The site on this SET domain-containing protein from the DPANN group posed a mixed chemical problem. It was made largely of loops, where backbone groups and charged side chains lay among aromatic and aliphatic patches, so a binder had to cover greasy surface without stranding the polar atoms beside it. Every structure and binding effect described here was computed, and should be read as a plausible estimate rather than a measurement.

Target sequence: MFTTKSCRHGRGLFATKNIAEGTSILEITGKKITQADVDKRSYKEAANALQIDEELYIDFEEPGVLVNHSCNPNAGIKEDVFLIAIKDIAPNEEITWDYSTSVDTGWTMPCHCEEKNCRKLVKDFASLPKKVQKKYLELGIVLRYITKEFQ

Starting design, a 64-residue minibinder: MRILPFRTEDGGRVMFDENGPTAEEMTPEQIEILLDALRKIDKNSQAYKNMRQALVDAGVIEPQ

Folding the sequences together gives this model.
């Protein structure tokens, strides 16, 4: 249902057919590594870590690692494991998730996703407008180490 | 693909996305945040080397 294509600065995942809202697109896979392991990595090895707890990361594997950020996402990570469509995804549309749903420990990332609502700086989940936080929580697409502080 | 978080000495974290903006696509505010973060990383650490290389690759700072 998806394929890898070149993007402006790297690679991304793109739909090859219509993906209905609620569909499980892929599973998040990788070895669990500590913050200390992440801090020791060379530049290229470090690029793939997904934070899943204060001091714990998944060493993100393909294809999930190729899914890029958008401030107006069409997918999200449910139950820390499943990348799900949160709306219908058209053929040839890039599959994206909002990285603010996975970070809560003082994060900042420059963004140029070119969406109308592009935040320019992607920050912690708590930095999002309350309406957006509520939407993401109701969709169940916020990592559990973050949601335990909001329930 | 995401670039690894770079932990600063004040406990903050900065991430540089491989698909993120080049220096010419960044605002002055975005550039200053990255440069400020680099100044707050232990210069003897692997994280500093990694972040510096990421900024060179993006065109924010000159190669050595």
């Amino acid at each position: 249902m998806f394929t890898t294509k070149s993007c402006r600065h790297g690679r991304g995942l793109f739909a090859t057919k219509n993906i209905a809202e609620g569909t499980s697109i892929l599973e998040i896979t990788g070895k669990k590594i500590t913050q200390a392991d992440v801090d020791k990595r060379s530049y290229k090895e470090a690029a793939n870590a997904l934070q899943i707890d204060e001091e714990l990361y998944i060493d993100f594997e393909e294809p999930g690692v190729l899914v890029n950020h958008s401030c107006n996402p069409n997918a999200g990570i449910k139950e820390d494991v499943f990348l799900i469509a949160i709306k219908d995804i058209a053929p040839n549309e890039e599959i994206t998730w909002d990285y603010s749903t996975s970070v809560d420990t003082g994060w900042t990332m420059p963004c140029h996703c070119e969406e109308k609502n592009c935040r320019k700086l992607v920050k912690d989940f708590a930095s999002l407008p309350k309406k957006v936080q509520k939407k993401y929580l109701e969709l169940g697409i916020v990592l559990r180490y973050i949601t335990k502080e909001f329930q | 693909m995401r670039i690894l978080p770079f932990r600063t000495e004040d406990g903050g974290r900065v991430m540089f996305d491989e698909n993120g903006p080049t220096a010419e696509e960044m605002t002055p505010e975005q550039i200053e945040i990255l440069l400020d973060a680099l100044r707050k990383i232990d210069k003897n650490s692997q994280a500093y080397k990694n972040m510096r290389q990421a900024l060179v690759d993006a065109g924010v700072i000159e190669p050595q």

Each round made substitutions in the baseline, meaning the best design up to that point, which at first was the starting design.

## Round 1: T22Q and Q30E

Predicted binding deteriorated after T22Q and Q30E, and the baseline stood. The binder's loop residue Thr22 had rested on target His9. Its Gln30, in the first helix, had lain against target Pro110 and Leu121 and hydrogen-bonded to the backbone of Cys111 and Lys120. Glutamate lacks glutamine's hydrogen-bond donor, a possible cause, but the variant had no reliable pose and neither substitution was isolated.

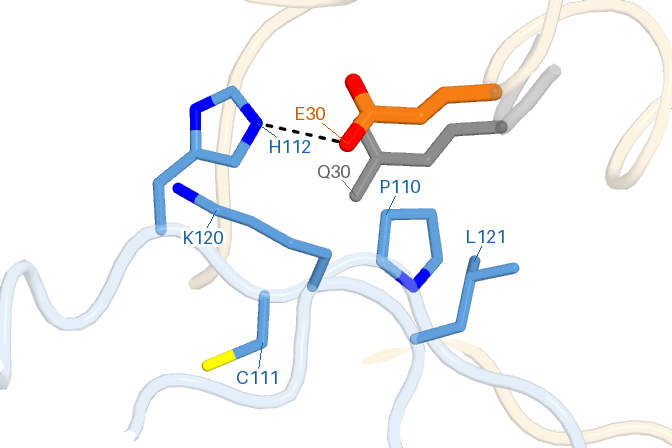
Q30E near target Pro110, Cys111 and Lys120, with the old side chain gray, the new one orange and target residues blue. Only one of the repeated predictions is pictured each time, with dashes for its possible hydrogen bonds; the text goes by what most predictions agree on, which may be fewer bonds.

## Round 2: R7G and D17N

With R7G and D17N, predicted binding went down sharply, and both were discarded. Arg7, in the binder's first strand, had touched target Gln35 and formed a salt bridge with Glu55, while the binder's loop residue Asp17 had met target Met109. Glycine removes the side chain and tends to loosen a strand. Without a trustworthy pose, that remained a conjecture.

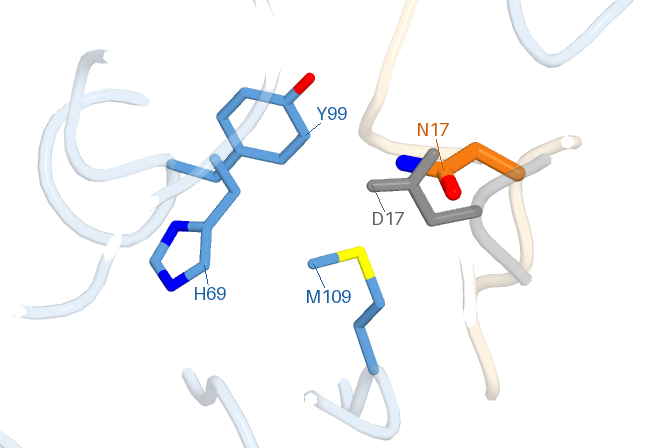
D17N beside target His69, Tyr99 and Met109.

## Round 3: R2M and E25T

The variant carrying R2M and E25T was predicted to associate less readily than the baseline and was dropped. Binder Arg2 had contacted target Leu50 and Tyr99 and hydrogen-bonded to Ser102. Binder Glu25 had paired with target Arg8 and leaned on His112. Either lost loop charge might have mattered, and no dependable pose emerged to distinguish them.

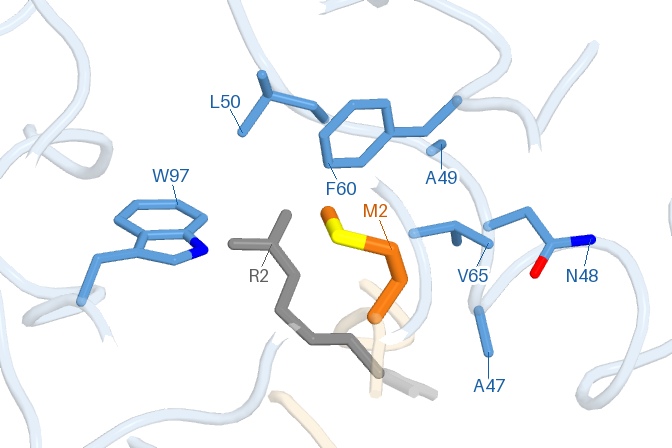
R2M among target Asn48, Leu50, Phe60 and Trp97.

## Round 4: M15Y and N19L

Benchmarked against the baseline, the M15Y and N19L variant ranked lower for predicted binding and was set aside. Met15, in the binder's second strand, had covered target Trp107 and Met109 while pairing its backbone with Thr108. Binder Asn19 had hydrogen-bonded to target Asn68 and the backbone of Gly10 and Arg11. A rigid ring might have fitted poorly, and leucine's side chain cannot hydrogen-bond, but the pose was too uncertain to confirm either idea.

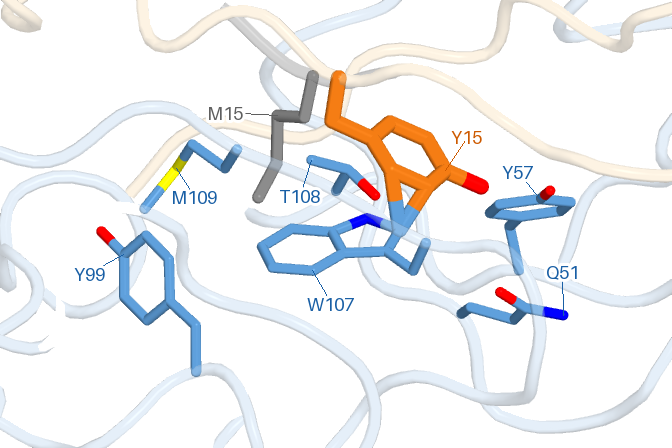
M15Y near target Trp107, Thr108 and Met109.

## Round 5: Q30A and I33H

The Q30A and I33H variant was built from the baseline and was predicted to be neither stronger nor weaker, so it was not adopted. Binder Ala30 gave up all of glutamine's steady contacts. One helical turn away, binder His33 kept isoleucine's contact with target Leu121 and added a hydrogen bond to Thr108, while binder Phe16 and Met26 reached target Pro110. These gains may have offset the loss.

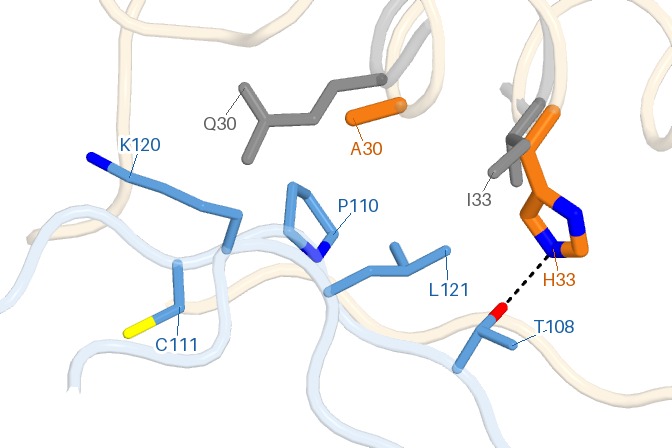
I33H and Q30A beside target Thr108, Pro110 and Leu121.

## Round 6: R13K and E18P

Predicted binding improved after R13K and E18P, and this variant became the baseline. In the binder's second strand, Lys13 gave up arginine's hydrogen bonds to target Gln35 and Tyr57. It bonded to both the side chain and backbone of target Thr105, lay along Gly106 and Trp107, and kept the backbone pairing with Thr108. Binder Pro18 touched target Tyr43, whereas glutamate had touched Gly10. Lysine's compact tip may have suited the target loop, or proline may have stiffened the binder's own; the credit could not be divided.

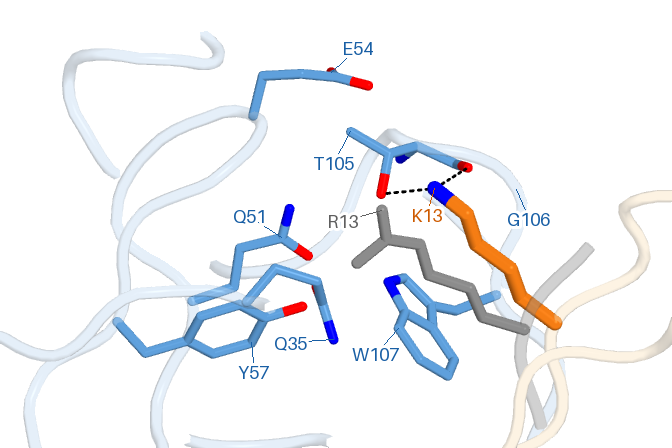
R13K with target Gln35, Tyr57, Thr105, Gly106 and Trp107.

## Round 7: R7M

With R7M, predicted binding stayed put, as did the baseline. Binder Arg7 had been touching and hydrogen-bonding to target Gln35, whereas methionine found no lasting partner. Binder Ile3 picked up target Met109. The arginine's contacts therefore seemed dispensable, at least with a replacement that suits a strand.

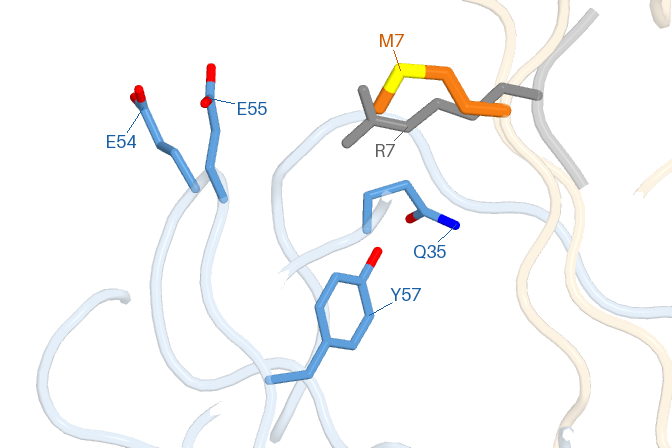
R7M near target Gln35, Glu54 and Glu55.

## Round 8: M15V

The M15V variant was predicted to associate far less readily than the baseline and was rejected. Binder Met15 had spanned target Val103, Trp107 and Met109, and with valine no credible pose formed. Valine is hydrophobic and favors strands, so the likelier problem was shape. Together with the tyrosine in round 4, this suggested a patch suited to a long, flexible, unbranched side chain.

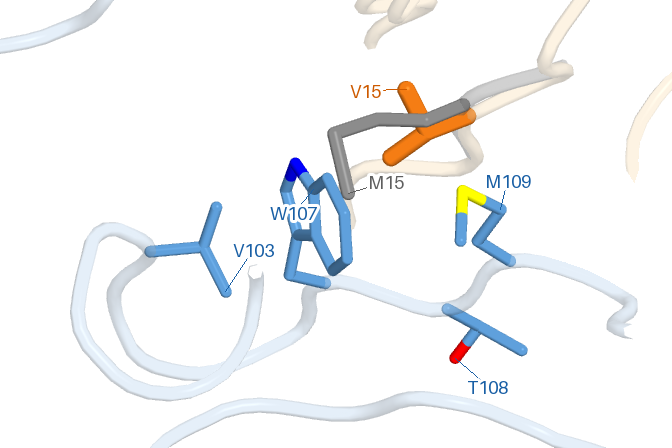
M15V against target Val103, Trp107 and Met109.

## Round 9: I41L

Set against the baseline, the I41L variant ranked about equally for predicted binding and was not kept. Neither side chain at this binder loop position held a contact with the target, although binder Ile33 newly touched target Thr108. Little change would be expected from swapping isomers away from the interface.

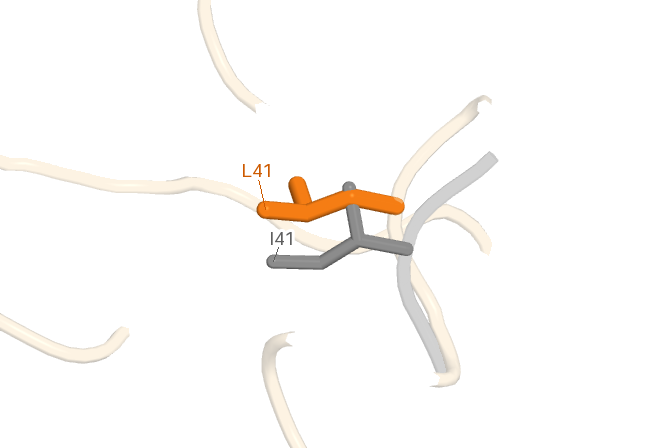
I41L, with no target residue close enough to draw.

## Round 10: Q30H and D57E

Built from the baseline, the Q30H and D57E variant was predicted to be much the weaker binder and went no further. Binder Gln30 had been bonding to the backbone of target Cys111 and Lys120, and Asp57, in the binder's second helix, to target Tyr43. A ring at one position or a longer acid at the other could have upset that geometry, but no reliable pose was available to check.

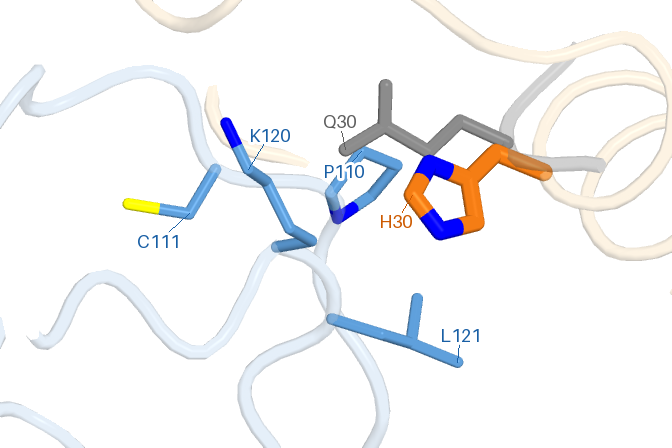
Q30H near target Pro110, Cys111 and Lys120.

## Round 11: K13S and E25K

Predicted binding deteriorated greatly after K13S and E25K, leaving the baseline in place. Serine was probably too short to reproduce binder Lys13's contacts along target Thr105, Gly106 and Trp107. Replacing binder Glu25 with lysine put a positive charge where the partner of target Arg8 had been. Either could explain the result, and the pose was unresolved.

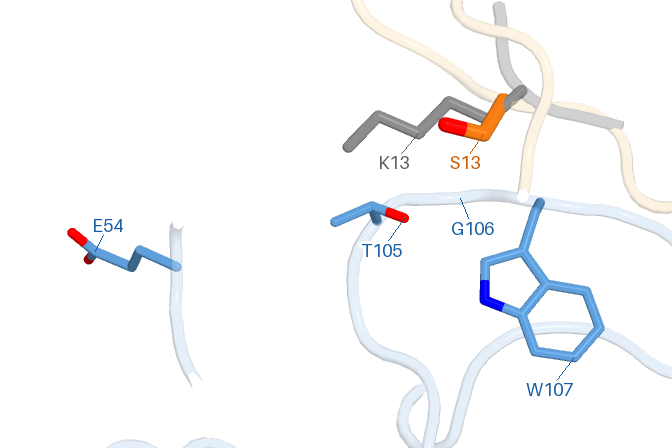
K13S beside target Thr105, Gly106 and Trp107.

## Round 12: M1G

With M1G, predicted binding went up, giving a new baseline. The binder's Met1 had nestled among target Leu50, Phe60, Trp97 and Tyr99, with a backbone hydrogen bond to Val65. Gly1 surrendered that hydrophobic contact but kept the bond, and its backbone added others to target Val67, Asn68 and Tyr99. Binder Arg2 also gained target Ala47 and Asn48. Removing the side chain apparently let the terminus settle closer to these polar partners.

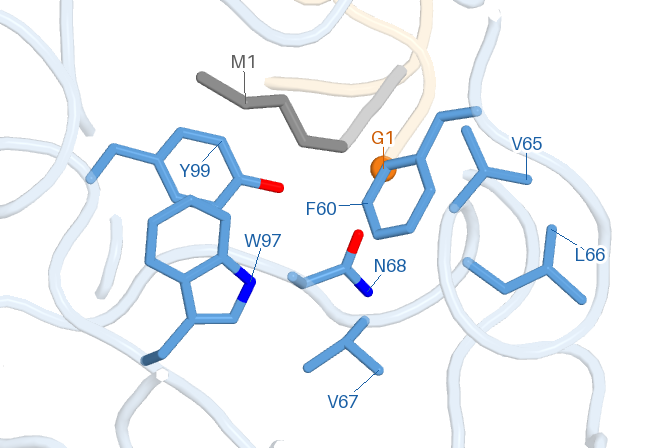
M1G among target Val65, Val67, Asn68 and Tyr99.

## Round 13: Q30E

The Q30E variant was predicted to associate far less readily than the baseline and was discarded. Binder Glu30 still touched target Pro110, but traded the backbone bonds to Cys111 and Lys120 for a hydrogen bond to His112, against which binder Glu25 no longer packed. Since alanine had been tolerated alongside I33H, the lost bonds may not have been the whole cause. A negative charge near backbone carbonyls was plausibly worse than an empty space.

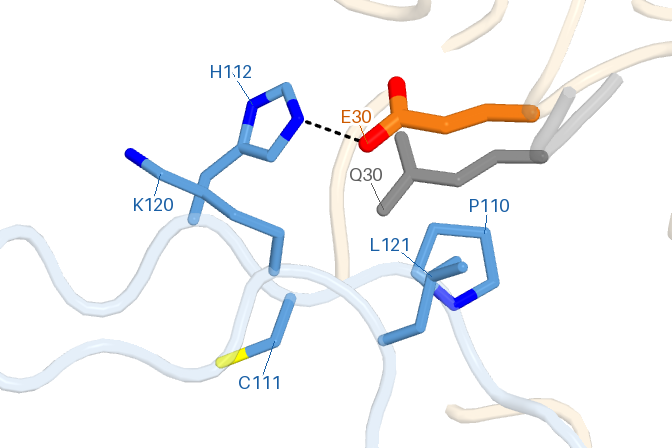
Q30E with target Pro110, Cys111, His112 and Lys120.

## Round 14: I41L

Benchmarked against the updated baseline, I41L again ranked about equally for predicted binding and was left out. Binder position 41 still had no steady partner on the target. The salt bridge between binder Glu25 and target Arg8 disappeared at no clear cost, hinting that it was not essential.

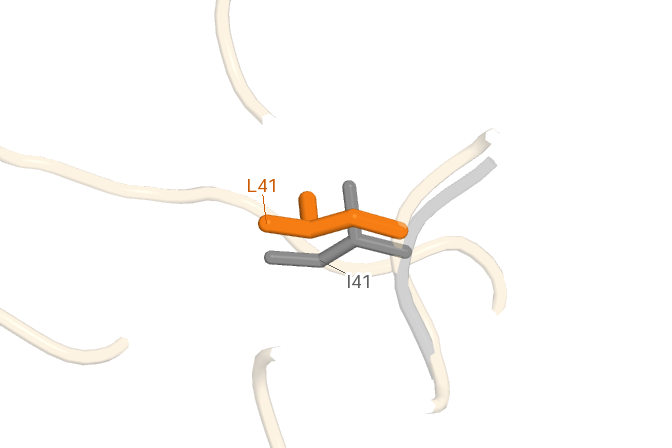
I41L, with no target residue within drawing distance.

## Round 15: L4W and P21S

The L4W and P21S variant, made from the baseline, was predicted to be a far weaker binder and was dropped. In the binder's first strand, Leu4 had rested on target Tyr43, Ala46 and Ala47. Tryptophan lost Ala47 and spread onto Ser42 and Lys44, while binder Arg2 lost target Ala47, Asn48 and Glu62. Binder Ser21 only grazed target His112, where proline had sat. The bulky ring may have displaced its neighbor, though losing proline could also have contributed.

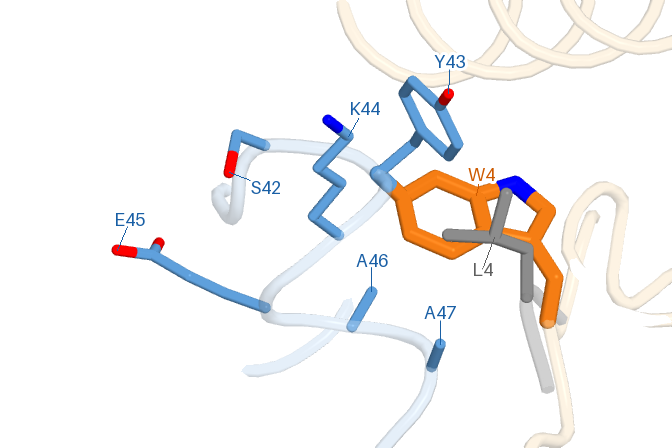
L4W along target Ser42, Tyr43, Lys44 and Ala46.

## Round 16: I3V and P5R

Predicted binding improved after I3V and P5R, and both were carried forward. Binder Val3 kept target Met109 and gained Asn48, losing isoleucine's contact with Tyr99 and backbone bond with Ala47. In the binder's first strand, Pro5 had touched target Val38 and Trp107; Arg5 instead lay against Tyr57 and Trp107 and hydrogen-bonded to the backbone of Ala49. Arginine can lie along aromatic rings while donating hydrogen bonds, a plausible advantage here, although its effect was not separated from valine's.

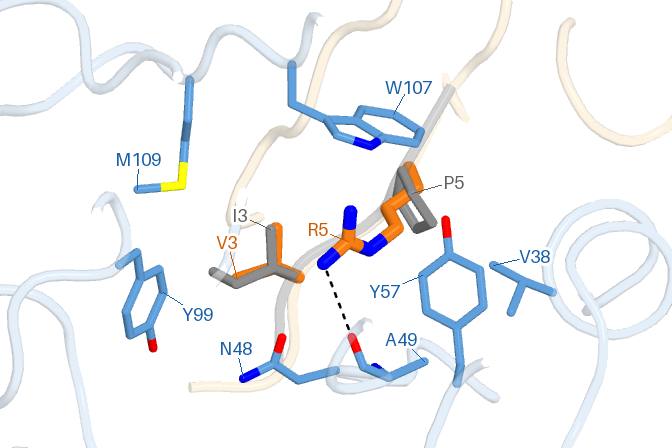
I3V and P5R near target Asn48, Ala49, Tyr57, Trp107 and Met109.

## Round 17: G1E and L4M

With G1E and L4M, predicted binding went down, so the baseline held. Binder Gly1 had made backbone hydrogen bonds to target Asn48, Val65, Val67, Asn68 and Tyr99, but Glu1 merely brushed Asn48. Binder Met4 kept leucine's contacts with target Tyr43 and Ala46. That pointed toward the terminus as the likelier cause, consistent with the earlier preference for glycine over methionine there.

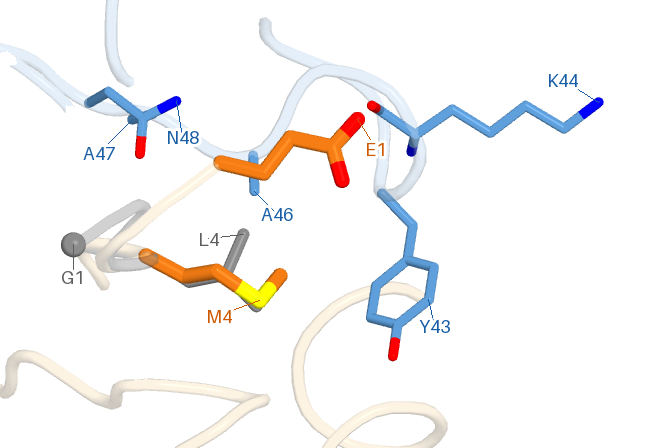
G1E and L4M near target Tyr43, Ala46 and Asn48, with the old binder laid onto the new pose.

## Round 18: I33L

The I33L variant was predicted to associate about as readily as the baseline and was not adopted. The side chain in the binder's first helix moved from target Leu121 to Pro110, exchanging one hydrophobic contact for another. Elsewhere, binder Val3 gained a backbone bond with target Ala47 as binder Arg5 lost its bond to target Ala49. As in round 5, position 33 appeared accommodating.

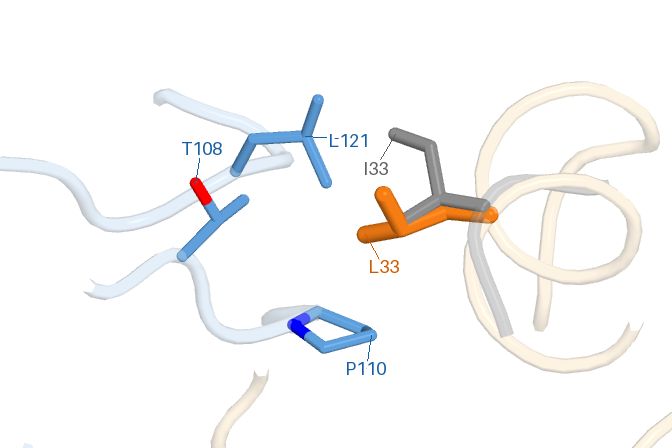
I33L beside target Thr108, Pro110 and Leu121.

## What the target wanted

The best design came from round 16 and carried M1G, I3V, P5R, R13K and E18P. It was predicted to bind far better than the starting design, with a confidently modelled interface.

Final sequence: GRVLRFRTEDGGKVMFDPNGPTAEEMTPEQIEILLDALRKIDKNSQAYKNMRQALVDAGVIEPQ

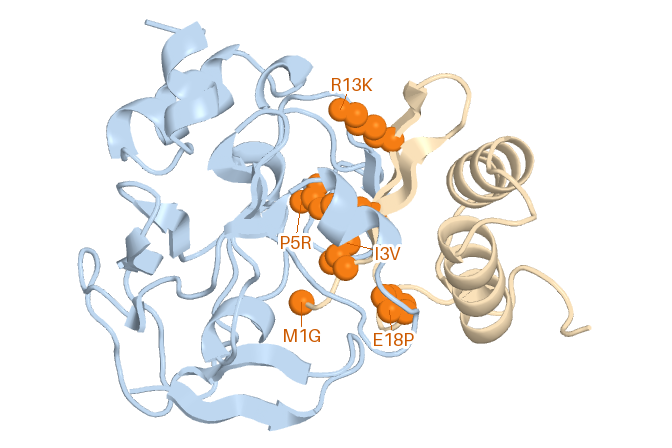
The final complex, with the target pale blue, the binder pale orange and side chains that differ from the start as orange spheres.

The clearest predicted preferences came from single substitutions. They favored glycine at binder position 1, its backbone bonding to the target around Val65, Val67 and Asn68. They favored flexible methionine at binder position 15, across target Val103, Trp107 and Met109, and neutral glutamine at binder position 30, facing the backbone of target Cys111 and Lys120.

With less certainty, since these changes came in pairs, the predictions favored long, positively charged side chains at binder positions 5 and 13, both against target Trp107. These accompanied valine at binder position 3, proline at 18 and the original, medium-sized leucine at 4, on target Tyr43 and Ala46. The binder's second helix also contacted that tyrosine, while binder positions 7, 33 and 41 allowed some variation.

The predictions argued most directly against valine at binder position 15 and glutamate at 30. More tentatively, they disfavored a large or acidic residue at binder position 1, tryptophan at 4, glycine at 7, a short side chain at 13 and a reversed charge at 25.